Designing a nanobody against a bacterial VapC toxin family PIN domain ribonuclease

Target sequence: MTAVVDASAVMALMLGETGADTVAGIIRGSRMSAVNVSECCARGVERGASADAVLAILESYEITVVPFDLSYAIEAARLREPTRGQGASLGDRACLALARVQRLPMYTSDRRLADIDAGLAIDIRLIR

Starting nanobody, numbered sequentially along its chain: QVQLVETGGGLVQPGGSLRLSCTASGFTFSNSWFYWVRQAPGKGLEWLSGIFGNGGIISYARSVKGRFTISRDNAKNTLYLQMNSLQPDDTAVYFCVKLEVDRRTGRMTDYWGQGTQVTVSS

The two are predicted to dock like this:
Amino acid sequence: MTAVVDASAVMALMLGETGADTVAGIIRGSRMSAVNVSECCARGVERGASADAVLAILESYEITVVPFDLSYAIEAARLREPTRGQGASLGDRACLALARVQRLPMYTSDRRLADIDAGLAIDIRLIR
Amino acid sequence: QVQLVETGGGLVQPGGSLRLSCTASGFTFSNSWFYWVRQAPGKGLEWLSGIFGNGGIISYARSVKGRFTISRDNAKNTLYLQMNSLQPDDTAVYFCVKLEVDRRTGRMTDYWGQGTQVTVSS
Repeated sequence: MTAVVDASAVMALMLGETGADTVAGIIRGSRMSAVNVSECCARGVERGASADAVLAILESYEITVVPFDLSYAIEAARLREPTRGQGASLGDRACLALARVQRLPMYTSDRRLADIDAGLAIDIRLIR
Repeated sequence: QVQLVETGGGLVQPGGSLRLSCTASGFTFSNSWFYWVRQAPGKGLEWLSGIFGNGGIISYARSVKGRFTISRDNAKNTLYLQMNSLQPDDTAVYFCVKLEVDRRTGRMTDYWGQGTQVTVSS
């Protein structure tokens, strides 16, 4: 089964946090917006690694990186108002846009995203 | 102290094979990400292959899949890269890299070997 992952889900796997086993079960062949790849690498840099080292780990998971082109940028913008109440960042909306456009389930550790209006027709799954 | 030492580089003719080794010390080998990257003259770093933990997760860059094989021997703390069907554009310095994650603190640290030269030329 193909899924979309955000930076929080991938970080849970890398750090061995609660939910890591769930992510391990779906990570190979999953899809990730280039925006969320940048977020993941940045979080590793903040923790002391090089961005190249973190990217190499993402490559070892065999994640498919989806470019954040104009069509995804506009979709992420359309998601601004429906997700305003949850405080969804650009990174969150890039992930939601990918999941919505490709009609794939999205895995996240962010409980605030699970509260997004069901009318958006996005299958959001908490990893814990 | 973490040390990574690459060996096995050298000059080889096109179509030939080499086996690179990376011996690691100063840490537990089984809970780390290890990978090989290379840097050809005048070019950036190219990720080649990675292996995690006890060998359960292995992946390859498209450019080397089918020709290169990564493996590890946890008892010897050694990572291997078997390189077959070598061509001149495989000429590069090859680096062994380890990413260590401290799961108690969340600190991440990458360690690099000094690299070993591989030259493919007739």

All structures and binding effects described here came from computation rather than measurement.

1. The first mutant combined I57R, G106K and D110E. Binder I57 had grazed target R28, the G106 backbone had hydrogen-bonded to target R47, and D110 had bonded to target S50 while touching A53. Carrying these substitutions, the binder formed a stronger predicted interaction than the starting design and became the running best. E110 retained the hydrogen bonds, while K106 added packing and a hydrogen bond to target L15. These additions may have outweighed placing R57 near the like charge of target R28.

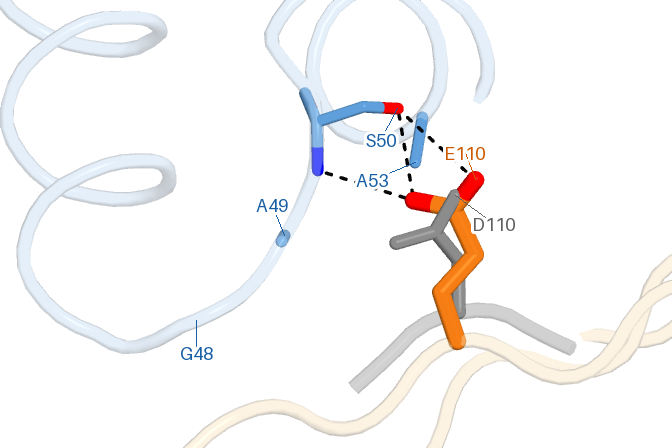
D110E beside target G48, A49, S50 and A53, with the old side chain gray, the new one orange and target residues blue. In every panel, a dashed line is a polar contact in that particular model; the text counts only contacts that most of the models share.

2. Y35T and R57L replaced a tyrosine resting on target A56 and the arginine near target R28. Predicted binding diminished, and the mutant was set aside. T35 scarcely reached the target, L57 made no lasting contact, and binder S59 lost a hydrogen bond to target E62. Shortening both side chains probably cost more than relieving charge repulsion could repay.

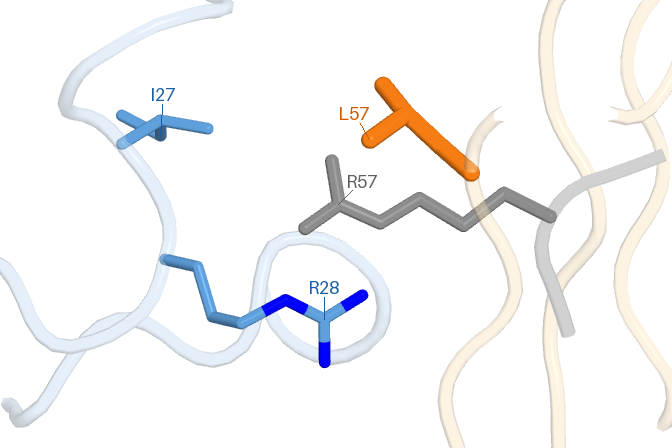
R57L near target I27 and R28.

3. V101T, K106S and R107P altered CDR3, where V101 and K106 had contacted target L15, and R107 had brushed target R47. The combination was a large predicted loss for binding and was dropped. No reliable bound arrangement emerged. Reduced nonpolar contact or a backbone constrained by proline could have been responsible.

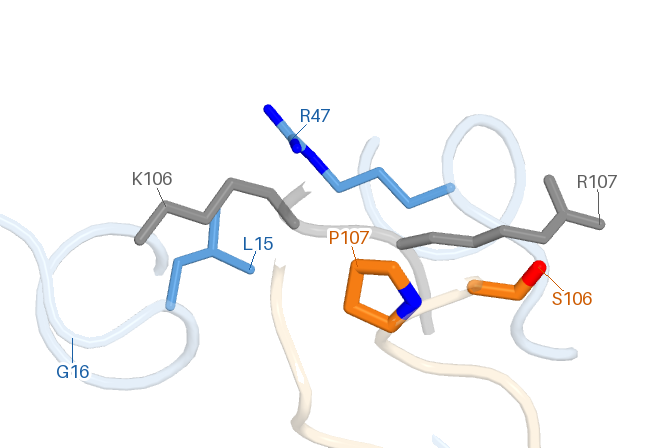
R107P and K106S overlaid on the earlier pose, with target L15, G16 and R47.

4. S32A, I58T and V101I changed two residues without steady target contacts and the valine against target L15. The model indicated improved binding, and this mutant became the running best. T58 lightly touched target S60, as I101 did target M14 and L15. Binder Y35, W47 and F52 gained contacts with target A53, D52 and A56, respectively, although Y35 and W47 lost others. The contacts offered no clear explanation for the gain.

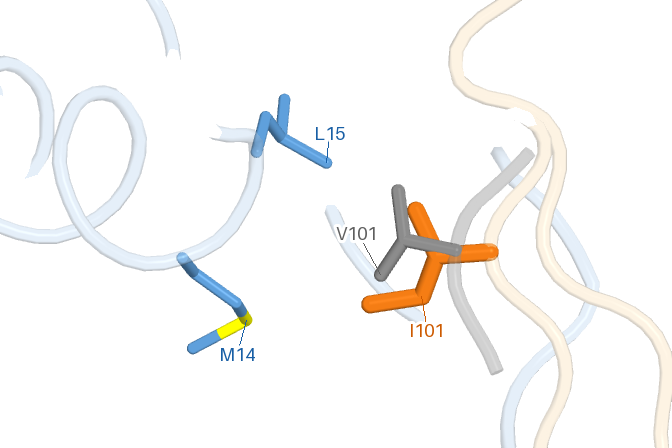
V101I beside target M14 and L15.

5. R57T and K106Y replaced two long, basic residues. R57 by now hydrogen-bonded to target S60 and lay against Y61, while K106 bonded to the backbone of target L15. The computed effect was strongly unfavorable, and the running best stood. T57 still touched target S60, and Y106 lay against target L15 and E17, but both hydrogen bonds were gone. Packing alone apparently could not replace them.

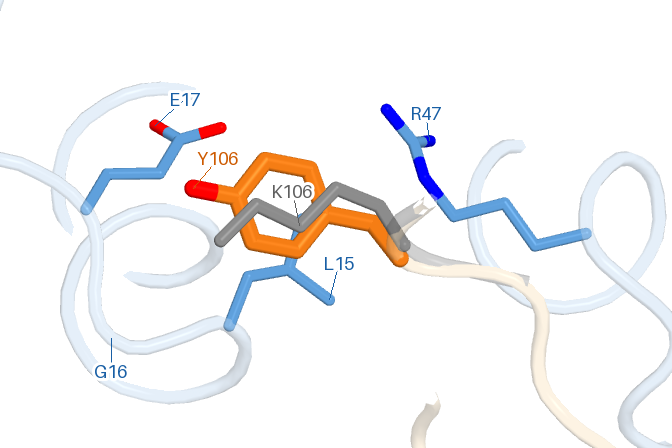
K106Y with target L15, G16, E17 and R47.

6. A32S, F34M and T58I affected positions whose only target contact had been a light touch between T58 and target S60. With these substitutions, the modelled interaction was weaker than that of the running best, which was retained. None of the new residues engaged the target, yet binder R57 lost its bond to target S60 and contact with Y61, and binder W47 left target D52. The effect was probably indirect.

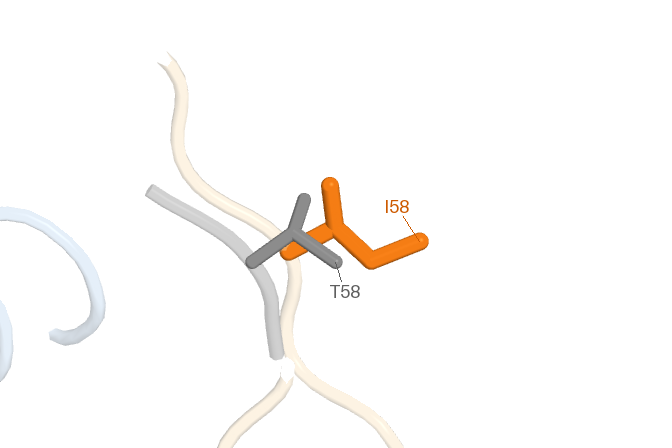
T58I, with no target residue close enough to be drawn.

7. K106L, M108S and E110H came next. K106 had contacted target L15, M108 had nestled against target M14 and R47 through A49, and E110 had hydrogen-bonded to target S50. Predicted binding diminished sharply, and the mutant was discarded. It could not be placed reliably on the target, plausibly because three CDR3 attachment points were disturbed at once.

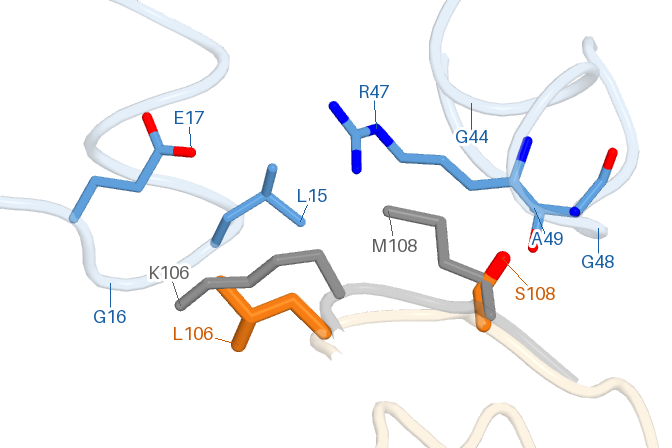
K106L and M108S overlaid on the earlier pose, near target L15, E17, R47 and A49.

8. Y35R, F52Y and S59G changed residues facing one target helix. Y35 had touched target A53, F52 had covered target A56, I57 and S60, and S59 had bonded to target A56 and E59. The set amounted to a large computed loss and was not kept. The bound geometry was uncertain, but placing a charged arginine against a small nonpolar residue may have contributed.

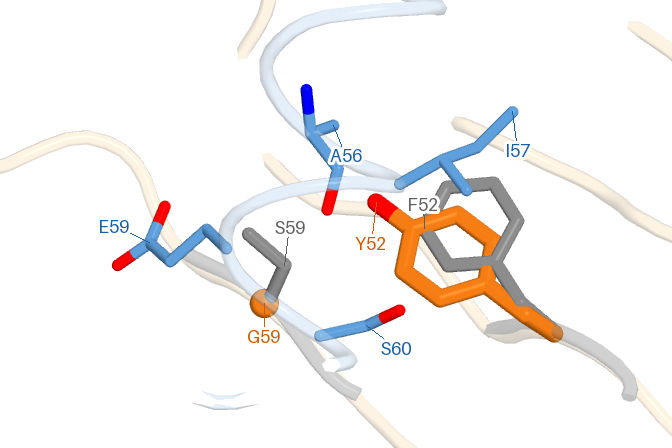
F52Y and S59G overlaid on the earlier pose, with target A56, I57, E59 and S60.

9. W33D and D102N replaced a tryptophan lying against target I57 and an aspartate with no stable target partner. The model returned improved binding, and both substitutions were carried forward. Neither new residue made steady contact, and binder K106 lost its hydrogen bond to target L15. The contacts did not explain the improvement, although the tryptophan was evidently dispensable here.

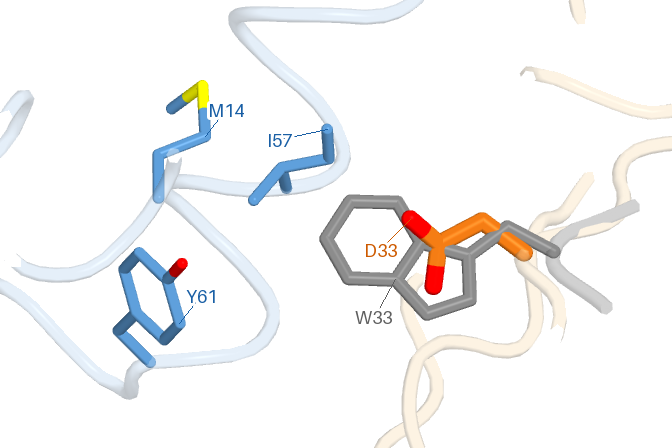
W33D near target M14, I57 and Y61.

10. R57I, K106G and E110S removed the arginine at target S60 and Y61, a lysine now salt-bridged to target E17, and the glutamate bonded to target S50. The predicted effect was severely unfavorable, leaving the running best unchanged. No dependable complex was obtained. Because the starting binder had formed an interface with I57 and G106, losing the carboxylate at 110 was a plausible cause, though it was not tested alone.

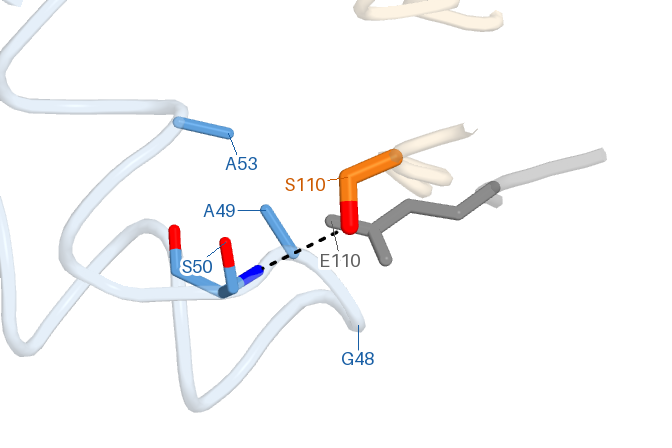
E110S beside target G48, A49, S50 and A53.

11. S59Q, L99M and I101L were made together. S59 had contacted target A56 and E59, L99 had skimmed target A49, A53 and I57, and I101 had rested on target L15. This binder was expected to interact far more weakly than the running best and was rejected. Its position on the target was unresolved. Longer or differently branched side chains may have fitted poorly despite their similar chemistry.

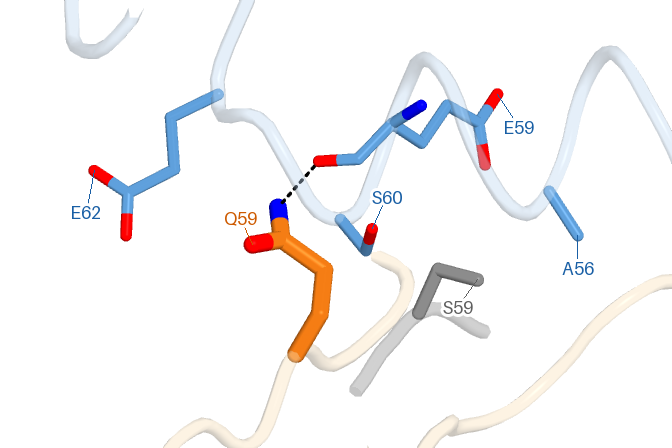
S59Q with target A56, E59, S60 and E62.

12. R57I, L99F and E110D changed the residues bonded to target S60 and S50, along with the loosely contacting leucine. Computed binding diminished, so none was adopted. The binder shifted, with F99 pressing against target A49, A53 and I57, and D110 preserving the bonds to target S50. Binder I57 made no steady contact. The extra aromatic packing apparently failed to offset the shift and the missing arginine contacts.

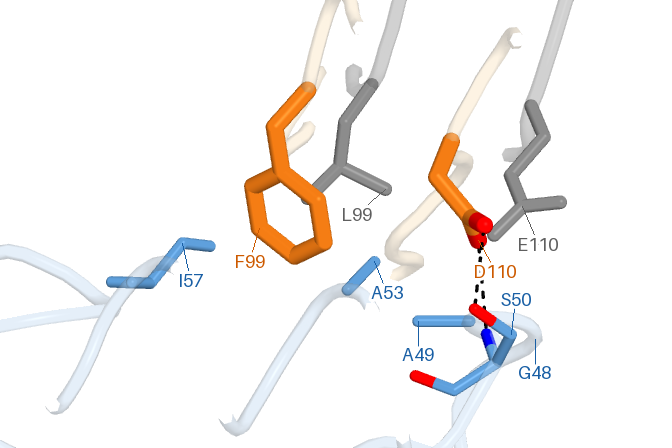
E110D and L99F near target A49, S50, A53 and I57.

13. R57Y, L99R and I101V replaced the arginine at target S60 and Y61, the leucine near target A53, and the isoleucine on target L15. In the prediction this was a heavy loss, and the running best remained. No trustworthy binding arrangement was found. Valine had been tolerated at 101 earlier, so the likelier causes were losing R57 or introducing a charge at 99 opposite nonpolar residues.

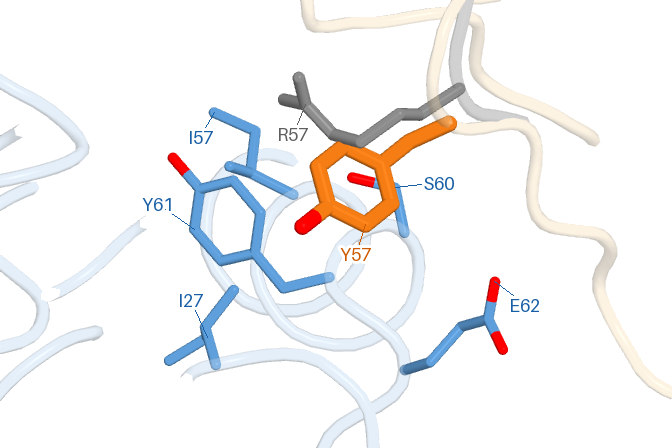
R57Y overlaid on the earlier pose, with target I27, I57, S60, Y61 and E62.

14. F34M, N54G and M108F changed two residues without lasting target contacts and the methionine against target M14, G44, R47 and A49. The model showed improved binding, making this mutant the running best. F108 kept the backbone hydrogen bond to target R47 and spread across target M14, L15 and R47 through A49. Binder Y35 also gained a hydrogen bond to the backbone of target A53. The aromatic ring at 108 plausibly filled its site better, although the other substitutions may have helped.

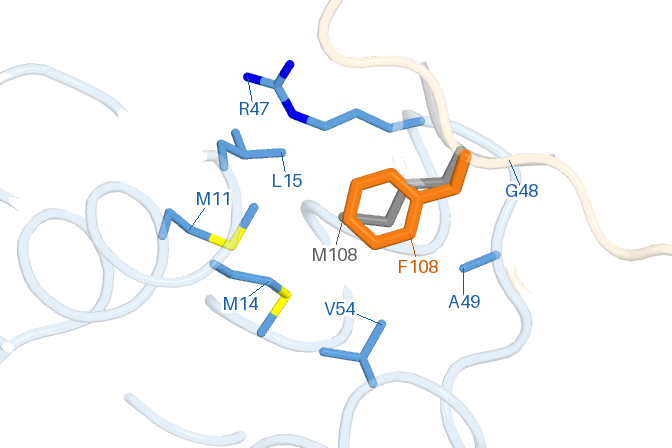
M108F among target M11, M14, L15, R47, G48, A49 and V54.

15. R57I, F108M and E110A replaced that phenylalanine and the side chains bonded to target S60 and S50. The modelled effect was highly unfavorable, and the substitutions were not retained. The binder could not be positioned with confidence. Methionine had served at 108 before, which suggested that removing both polar attachments was the larger problem.

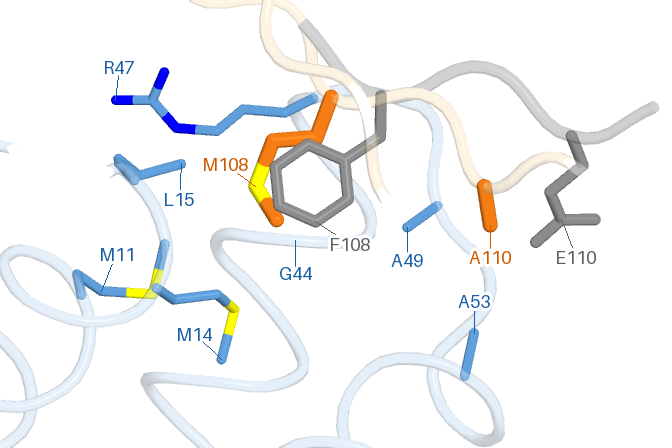
F108M and E110A near target M14, L15, R47, A49 and A53.

The best design overall was mutant 14, predicted to bind far better than the starting nanobody. It carried S32A, W33D, F34M, N54G, I57R, I58T, V101I, D102N, G106K, M108F and D110E.

Final sequence: QVQLVETGGGLVQPGGSLRLSCTASGFTFSNADMYWVRQAPGKGLEWLSGIFGGGGRTSYARSVKGRFTISRDNAKNTLYLQMNSLQPDDTAVYFCVKLEINRRTKRFTEYWGQGTQVTVSS

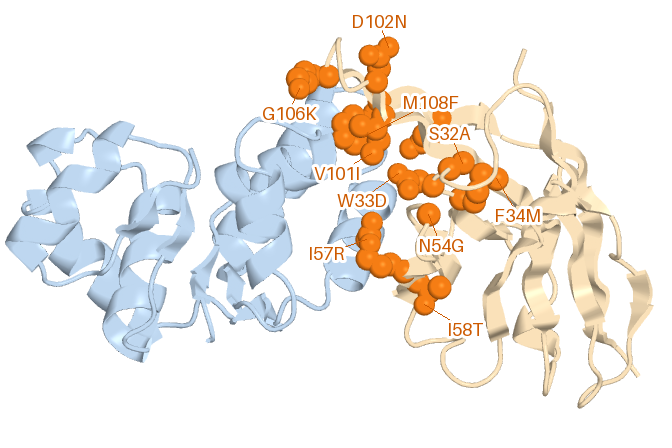
The final complex, with the target pale blue, the binder pale orange and side chains that differ from the start shown as orange spheres.

The predictions favored a binder that held two neighboring parts of this target. In CDR3, they favored a large hydrophobic residue at 108, phenylalanine in the best design, against target M14, L15 and R47 through A49. Beside it, a carboxylate at 110 hydrogen-bonded to the side chain and backbone of target S50, lysine at 106 reached target L15 and E17, and R103 bonded to the backbone of target M14. Along the target helix from D52 to Y61, they favored aromatic binder residues at 35, 47 and 52, a small serine at 59, and arginine at 57 to meet target S60 and Y61.

The predictions disfavored combinations that removed R57, K106 or the acid at 110, put arginine at 35 or 99, enlarged 59 or 99, or introduced proline at 107. Because every mutant carried several substitutions, these preferences for individual positions remained inferences.